Changes to a minibinder against a bacterial 8-oxo-dGTP diphosphatase

A helix-borne tyrosine marks this site on bacterial 8-oxo-dGTP diphosphatase, between the edge of a strand and a helical face rich in charged side chains. The binder is a 68-residue minibinder. All structures and outcomes here are computed predictions of binding, not measurements.

Target sequence: MSADNLPILHVVSGVIQNPEGLYFVALRPPHVPFSGVWEFPGGKIEPGESAYEALVRELQEEVGIQVHAARPLLQFEHTYPARIINMSAWSIDAFEGEPHGAEGQEFDWVNIDKLLTLTFPDANYTLIHHLTSRTHLL

Starting binder: GFKSVGVFKRKDKIIVYVEDKDGTYYNYPKPIKDPEKAYKLVLFLVKKLGVKFKKPVKNLEEFKLLVQ

In silico complex, binder last:
């Protein structure tokens, strides 16, 4: 199968920071592929949704927050053997509620250096490198 | 400035949002359950901000179908 014919999965991710600048990350639920790795909260864009609409829904479901403002941060593709992931990553500029594992998942608030030490799905490293490159400017 | 206004339903609430010129999205902060109130807010924002509605409809009944 050539990469040109692989199905494309459209997903959104939310980059949530607290006032101290720490990033919210969660462990993948135990009932999904690749459980036990960390990720930014998010999920698939459903039929009829825009990326922003999917972001608002996913963050309420997974993190328990109401998004008040968000903006696009980065869009990229990652190719796996069986599919292409089209990732739309968003910065969450304002929200209501206390971020937590609203589906019972473990979560943490981590600084930029800790992001480099945690295990993420391969597709997430483009986003992580984008975040780390902005903090390493001298 | 603003580019557009959008709407979608989430559970029992209708979310009305706007996109500014820089690409930032903002949700209307008060919960709206009544489709007529949401439609009036959309029309108000279109007029007040000079923006287009992302999912144009002709009337309230088409709007109700959009947010059902």
């Amino acid at each position: 199968m050539s990469a040109d014919n692989l199905p494309i999965l459209h997903v959104v991710s939310g980059v949530i920071q607290n006032p101290e600048g720490l990033y919210f990350v969660a462990l993948r639920p135990p009932h999904v592929p690749f459980s036990g790795v960390w990720e930014f909260p998010g999920g698939k864009i459903e039929p009829g949704e825009s990326a922003y609409e999917a972001l608002v829904r996913e963050l309420q479901e997974e993190v328990g927050i109401q998004v008040h403002a968000a903006r696009p941060l980065l869009q990229f593709e990652h190719t796996y053997p069986a599919r292409i992931i089209n990732m739309s990553a968003w910065s969450i500029d304002a929200f209501e509620g206390e971020p937590h594992g609203a589906e019972g998942q473990e979560f943490d608030w981590v600084n930029i250096d800790k992001l480099l030490t945690l295990t993420f799905p391969d597709a997430n490293y483009t986003l992580i490198h984008h975040l780390t490159s902005r903090t390493h400017l001298l | 400035g603003f580019k557009s206004v959008g709407v979608f339903k989430r559970k029992d609430k209708i979310i009305v949002y706007v996109e500014d010129k820089d690409g930032t999205y903002y949700n209307y902060p008060k919960p709206i359950k009544d489709p007529e109130k949401a439609y009036k807010l959309v029309l108000f924002l279109v007029k007040k901000l000079g923006v287009k509605f992302k999912k144009p409809v002709k009337n309230l009944e088409e709007f109700k179908l959009l947010v059902q």

The binder's third strand pairs with the target's strand, while its first two strands meet the helix carrying target Tyr52. Every change is in the binder, and each mutant is built on and compared with the incumbent, the best design so far.

The first mutant combines F8L and Y26F. Binder Phe8 rests against Glu53 and Val56 on the target helix, and binder Tyr26 against target Ala69. It ranks far worse, with no reliable placement on the target. Losing the ring at 8 or the hydroxyl at 26 could be responsible.

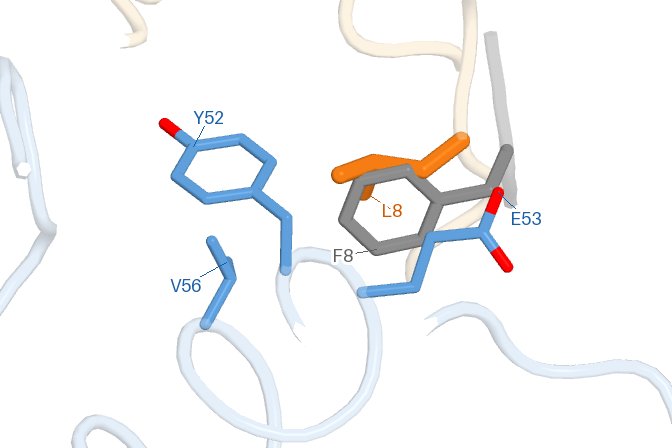
F8L beside target Tyr52, Glu53 and Val56, with the old side chain gray, the new one orange and target residues blue. In every panel, a dashed line is a polar contact in that particular model; the text counts only contacts that most of the models share.

Next come T24V and Y25M, in the third strand. Thr24 lies against target Arg71, while Tyr25 contacts target Tyr52 and Trp90 and hydrogen-bonds backbone to backbone with Ala70. This is a better predicted binder and becomes the incumbent. The new residues keep the same partners. Valine may suit the strand and the aliphatic stem of Arg71, but the pair cannot separate its contribution from methionine's.

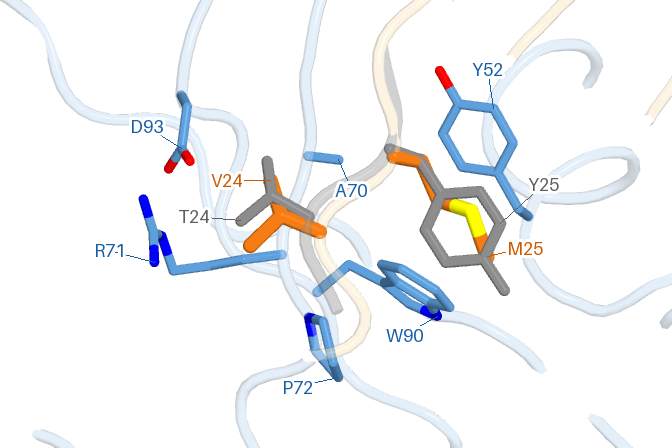
T24V and Y25M among target Tyr52, Ala70, Arg71, Pro72, Trp90 and Asp93.

F8K replaces the ring lying on target Glu53 and Val56 with lysine. The predicted effect is strongly negative, and no dependable pose emerges. Although lysine could pair with Glu53, a flexible, charged chain probably covers Val56 poorly.

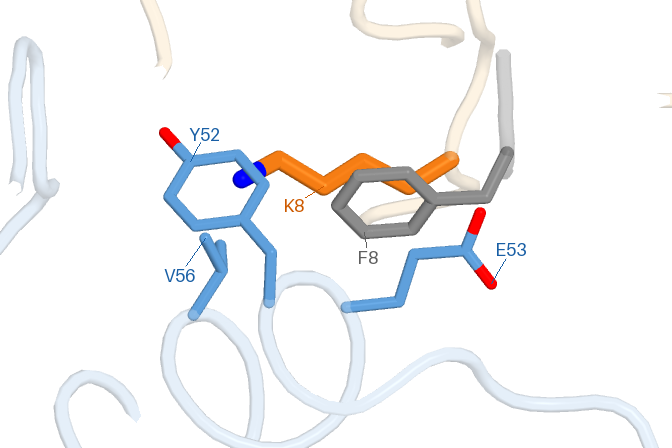
F8K laid onto the earlier design's pose, with target Tyr52, Glu53 and Val56.

G23N adds a side chain where glycine only grazes target Ala70, Pro72 and Trp90. The ranking is about the same, and the incumbent stays. Asn23 settles against Pro72 and binder Phe8 reaches target Tyr52, but binder Tyr17 loses its hydrogen bond and packing with target Glu53. Gains and losses may cancel.

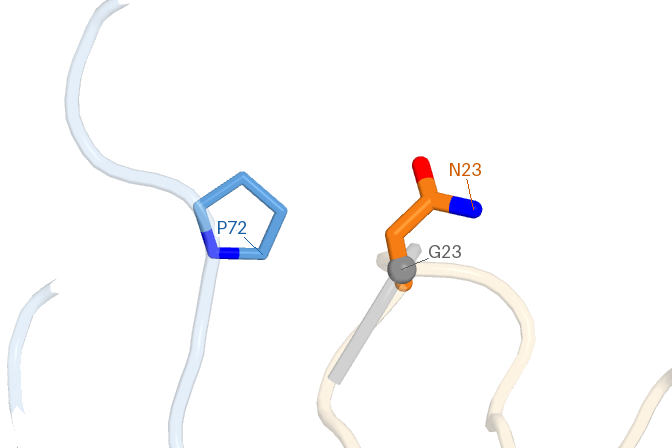
G23N beside target Pro72.

I15Y, V24I and M25I arrive together. Ile15, in the second strand, brushes target Val56; Val24 meets Arg71; Met25 contacts Tyr52 and Trp90 and pairs with Ala70. The mutant is a much poorer predicted binder, without a trustworthy pose. Crowding from a large ring at 15 or a branched residue at 25 is plausible, but no change is isolated.

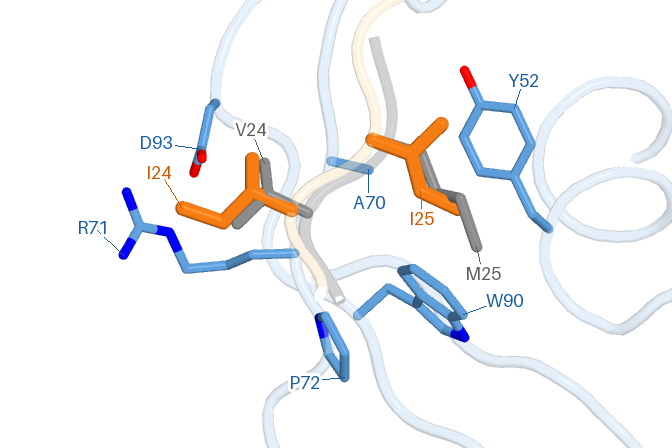
V24I and M25I with target Tyr52, Ala70, Arg71, Pro72, Trp90 and Asp93.

R10H alters a first-strand arginine that leans on target Arg57, hydrogen-bonds to Gln60 and forms a salt bridge with Glu61. The change is expected to enhance affinity and is carried forward. His10 fits against Arg57, Gln60 and Glu61 with neither polar bond. A compact, mostly neutral ring may sit more comfortably here than a long positive chain beside Arg57.

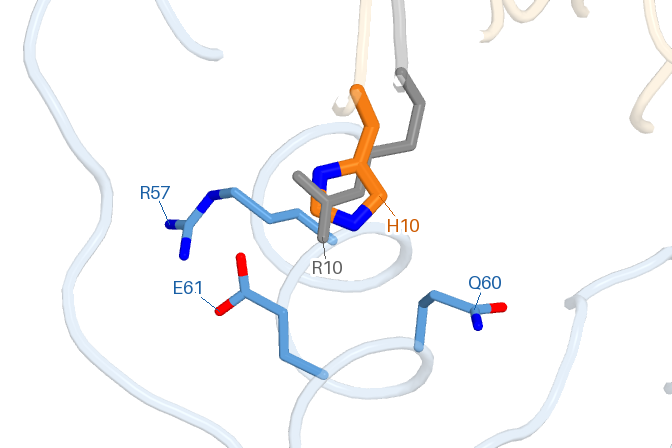
R10H with target Arg57, Gln60 and Glu61.

Y26E puts glutamate in place of the tyrosine covering target Ala69. It ranks far worse, and the complex has no reliable arrangement. A carboxylate is probably a poor substitute for a ring over alanine's methyl group, and may also weaken the strand.

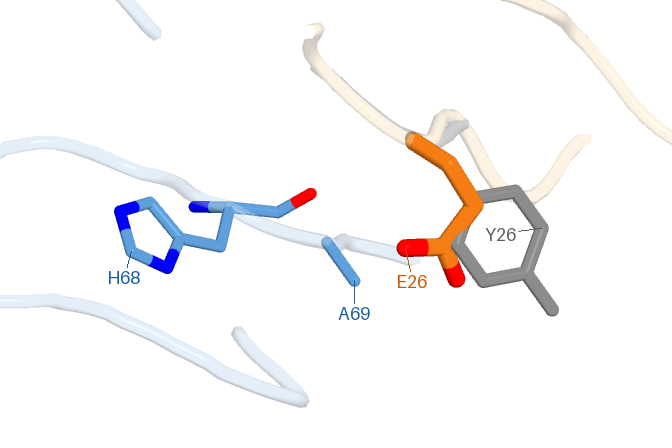
Y26E laid onto the earlier design's pose, with target His68 and Ala69.

N27L changes an asparagine that nestles against target Tyr52 and His68, hydrogen-bonds to Tyr52 and the Val67 backbone, and pairs backbone to backbone with His68. This is expected to reduce affinity sharply, and no credible pose remains. Leucine is similar in size but has no side-chain hydrogen bonds to offer, which suggests the amide is what matters.

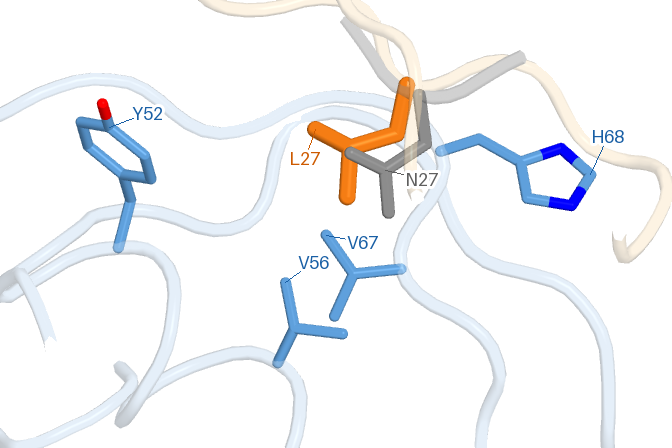
N27L among target Tyr52, Val56, Val67 and His68.

M25Y is paired with L65K. Met25 touches target Tyr52 and Trp90, whereas Leu65, in the binder's second helix, makes no lasting contact. The predicted effect is neutral, so neither is kept. Tyr25 takes over methionine's contacts, including the Ala70 backbone bond, and Lys65 stays clear of the target.

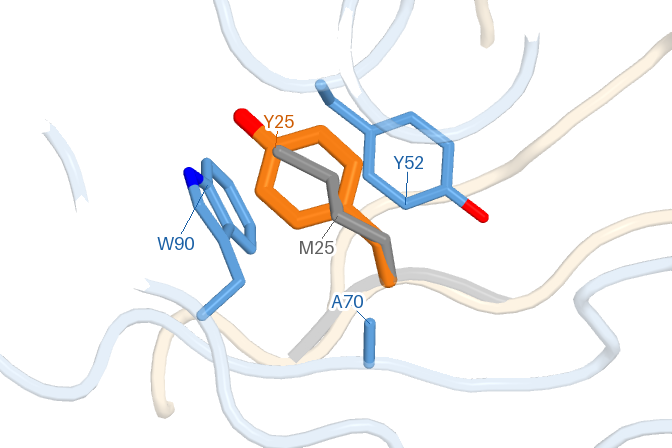
M25Y with target Tyr52, Ala70 and Trp90.

Another mutant joins K21L, at a loop lysine with no persistent target contact, to M25Y at the methionine against target Tyr52 and Trp90. It ranks about level with the incumbent, which stands. Leu21 finds no partner and Tyr25 keeps the same ones. Methionine and tyrosine appear interchangeable here, hinting that Val24 supplied the earlier gain.

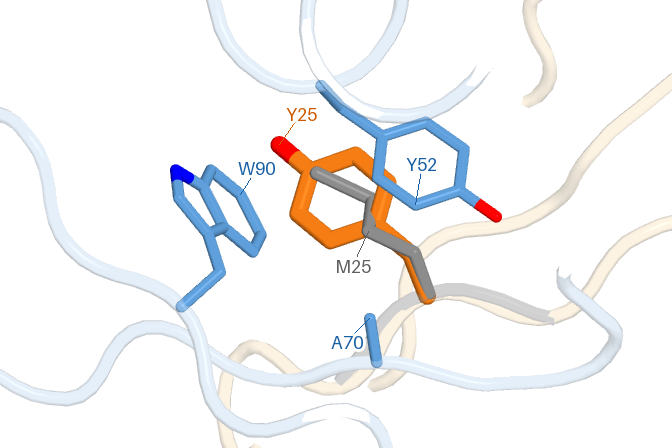
M25Y near target Tyr52, Ala70 and Trp90.

F8Y adds a hydroxyl to the ring on target Glu53 and Val56. The result is a poorer predicted binder. Tyr8 keeps both contacts and binder Tyr17 gains a hydrogen bond to target Ser50, but His10 loses target Arg57 and Glu61, and Asn27 no longer packs against Tyr52. Accommodating the hydroxyl may shift the neighboring strands.

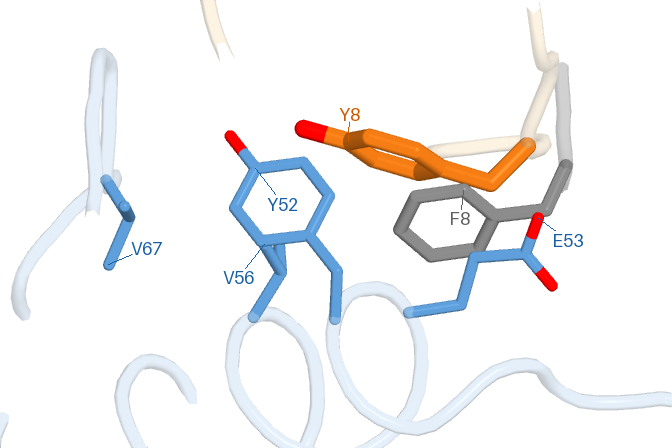
F8Y with target Tyr52, Glu53, Val56 and Val67.

F8R, H10R and M25Y are made together, where Phe8 meets target Glu53 and Val56, His10 meets Arg57, Gln60 and Glu61, and Met25 meets Tyr52 and Trp90. The predicted effect is heavily negative, with no convincing pose. Arg10 and Tyr25 both docked in the starting design, so Arg8 is the likeliest cause, echoing lysine there.

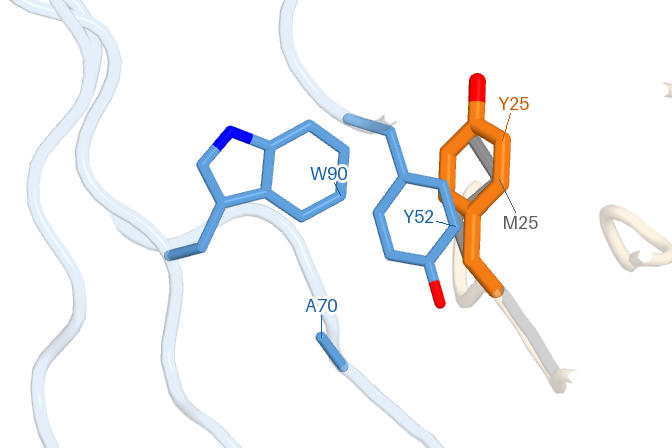
M25Y laid onto the earlier design's pose, with target Tyr52, Ala70 and Trp90.

H10D swaps the ring against target Arg57, Gln60 and Glu61 for aspartate. It ranks worse. Asp10 touches only Arg57, probably being too short to span the patch and repelled by Glu61.

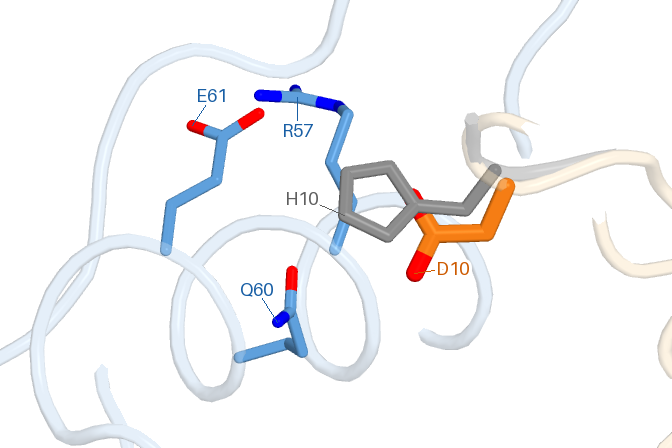
H10D beside target Arg57, Gln60 and Glu61.

Y17F comes with V24T. Tyr17 lies against target Tyr52 and Glu53 and hydrogen-bonds to the latter, while Val24 meets Arg71. Together they are expected to reduce affinity. Phe17 retains only Tyr52, which binder Phe8 now also touches, and Thr24 still meets Arg71. The lost hydroxyl and the more polar residue at 24 could each contribute.

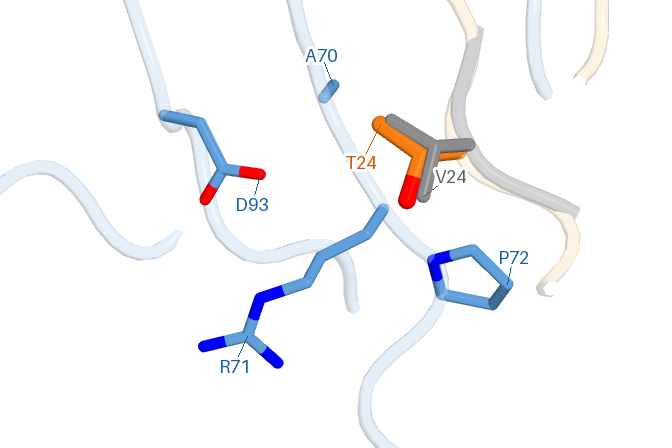
V24T with target Ala70, Arg71, Pro72 and Asp93.

F8P and M25Y replace the ring on target Glu53 and Val56 and the methionine against Tyr52 and Trp90. The mutant ranks far worse. Tyr25 preserves its position's contacts, but Pro8 loses Val56, and His10 loses target Glu61. Proline is the probable cause, since it covers less surface and tends to disrupt strands.

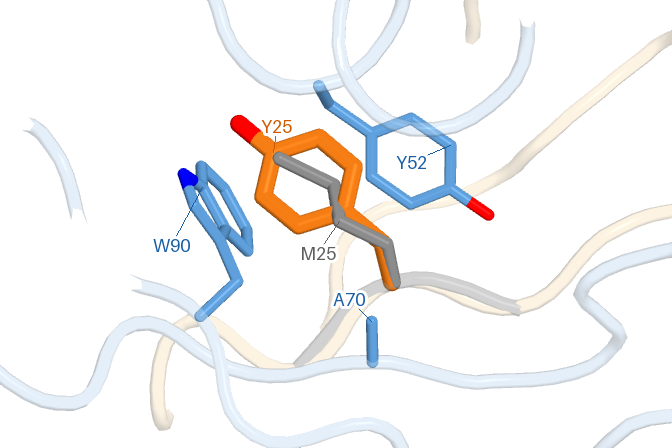
M25Y alongside target Tyr52, Ala70 and Trp90.

M25Y, F53L and K55R form the next mutant. Met25 touches target Tyr52 and Trp90; in a binder loop, Phe53 has no stable target contact and Lys55 forms a salt bridge with target Glu53. This is a better predicted binder, and all three changes are kept. Tyr25 holds the same partners, Leu53 stays off the interface, and Arg55 retains the bridge while adding a hydrogen bond to the backbone of target Gly48. That bond may explain the gain, though an indirect effect of Leu53 cannot be excluded.

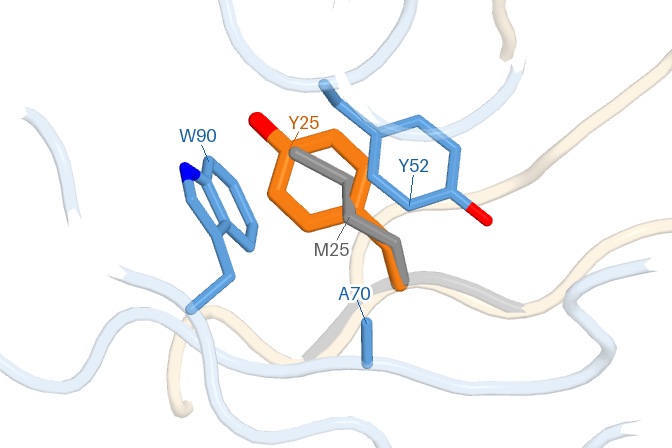
M25Y in the company of target Tyr52, Ala70 and Trp90.

This mutant is the best overall, ranking far better than the start, with a confidently predicted interface. Its net changes are R10H, T24V, F53L and K55R.

Final binder: GFKSVGVFKHKDKIIVYVEDKDGVYYNYPKPIKDPEKAYKLVLFLVKKLGVKLKRPVKNLEEFKLLVQ

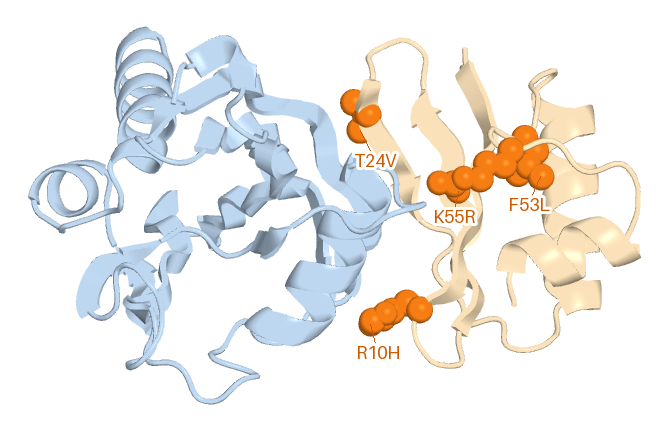
The final complex, with the target pale blue, the binder pale orange and side chains that differ from the start as orange spheres.

The predictions favor a binder strand paired with target His68 and Ala70. Along it, they favor valine at 24 against Arg71, tyrosine or methionine at 25 against Tyr52 and Trp90, tyrosine at 26 over Ala69, and asparagine at 27 bonding to Tyr52 and the Val67 backbone. Facing the target helix, they favor phenylalanine at 8 over Val56 and histidine at 10 across Arg57, Gln60 and Glu61. With less certainty, because these positions changed only alongside others, they favor tyrosine at 17 and arginine at 55 to engage target Glu53. They disfavor charge, proline or an added hydroxyl at 8, acidic residues at 10 or 26, and leucine in place of the amide at 27.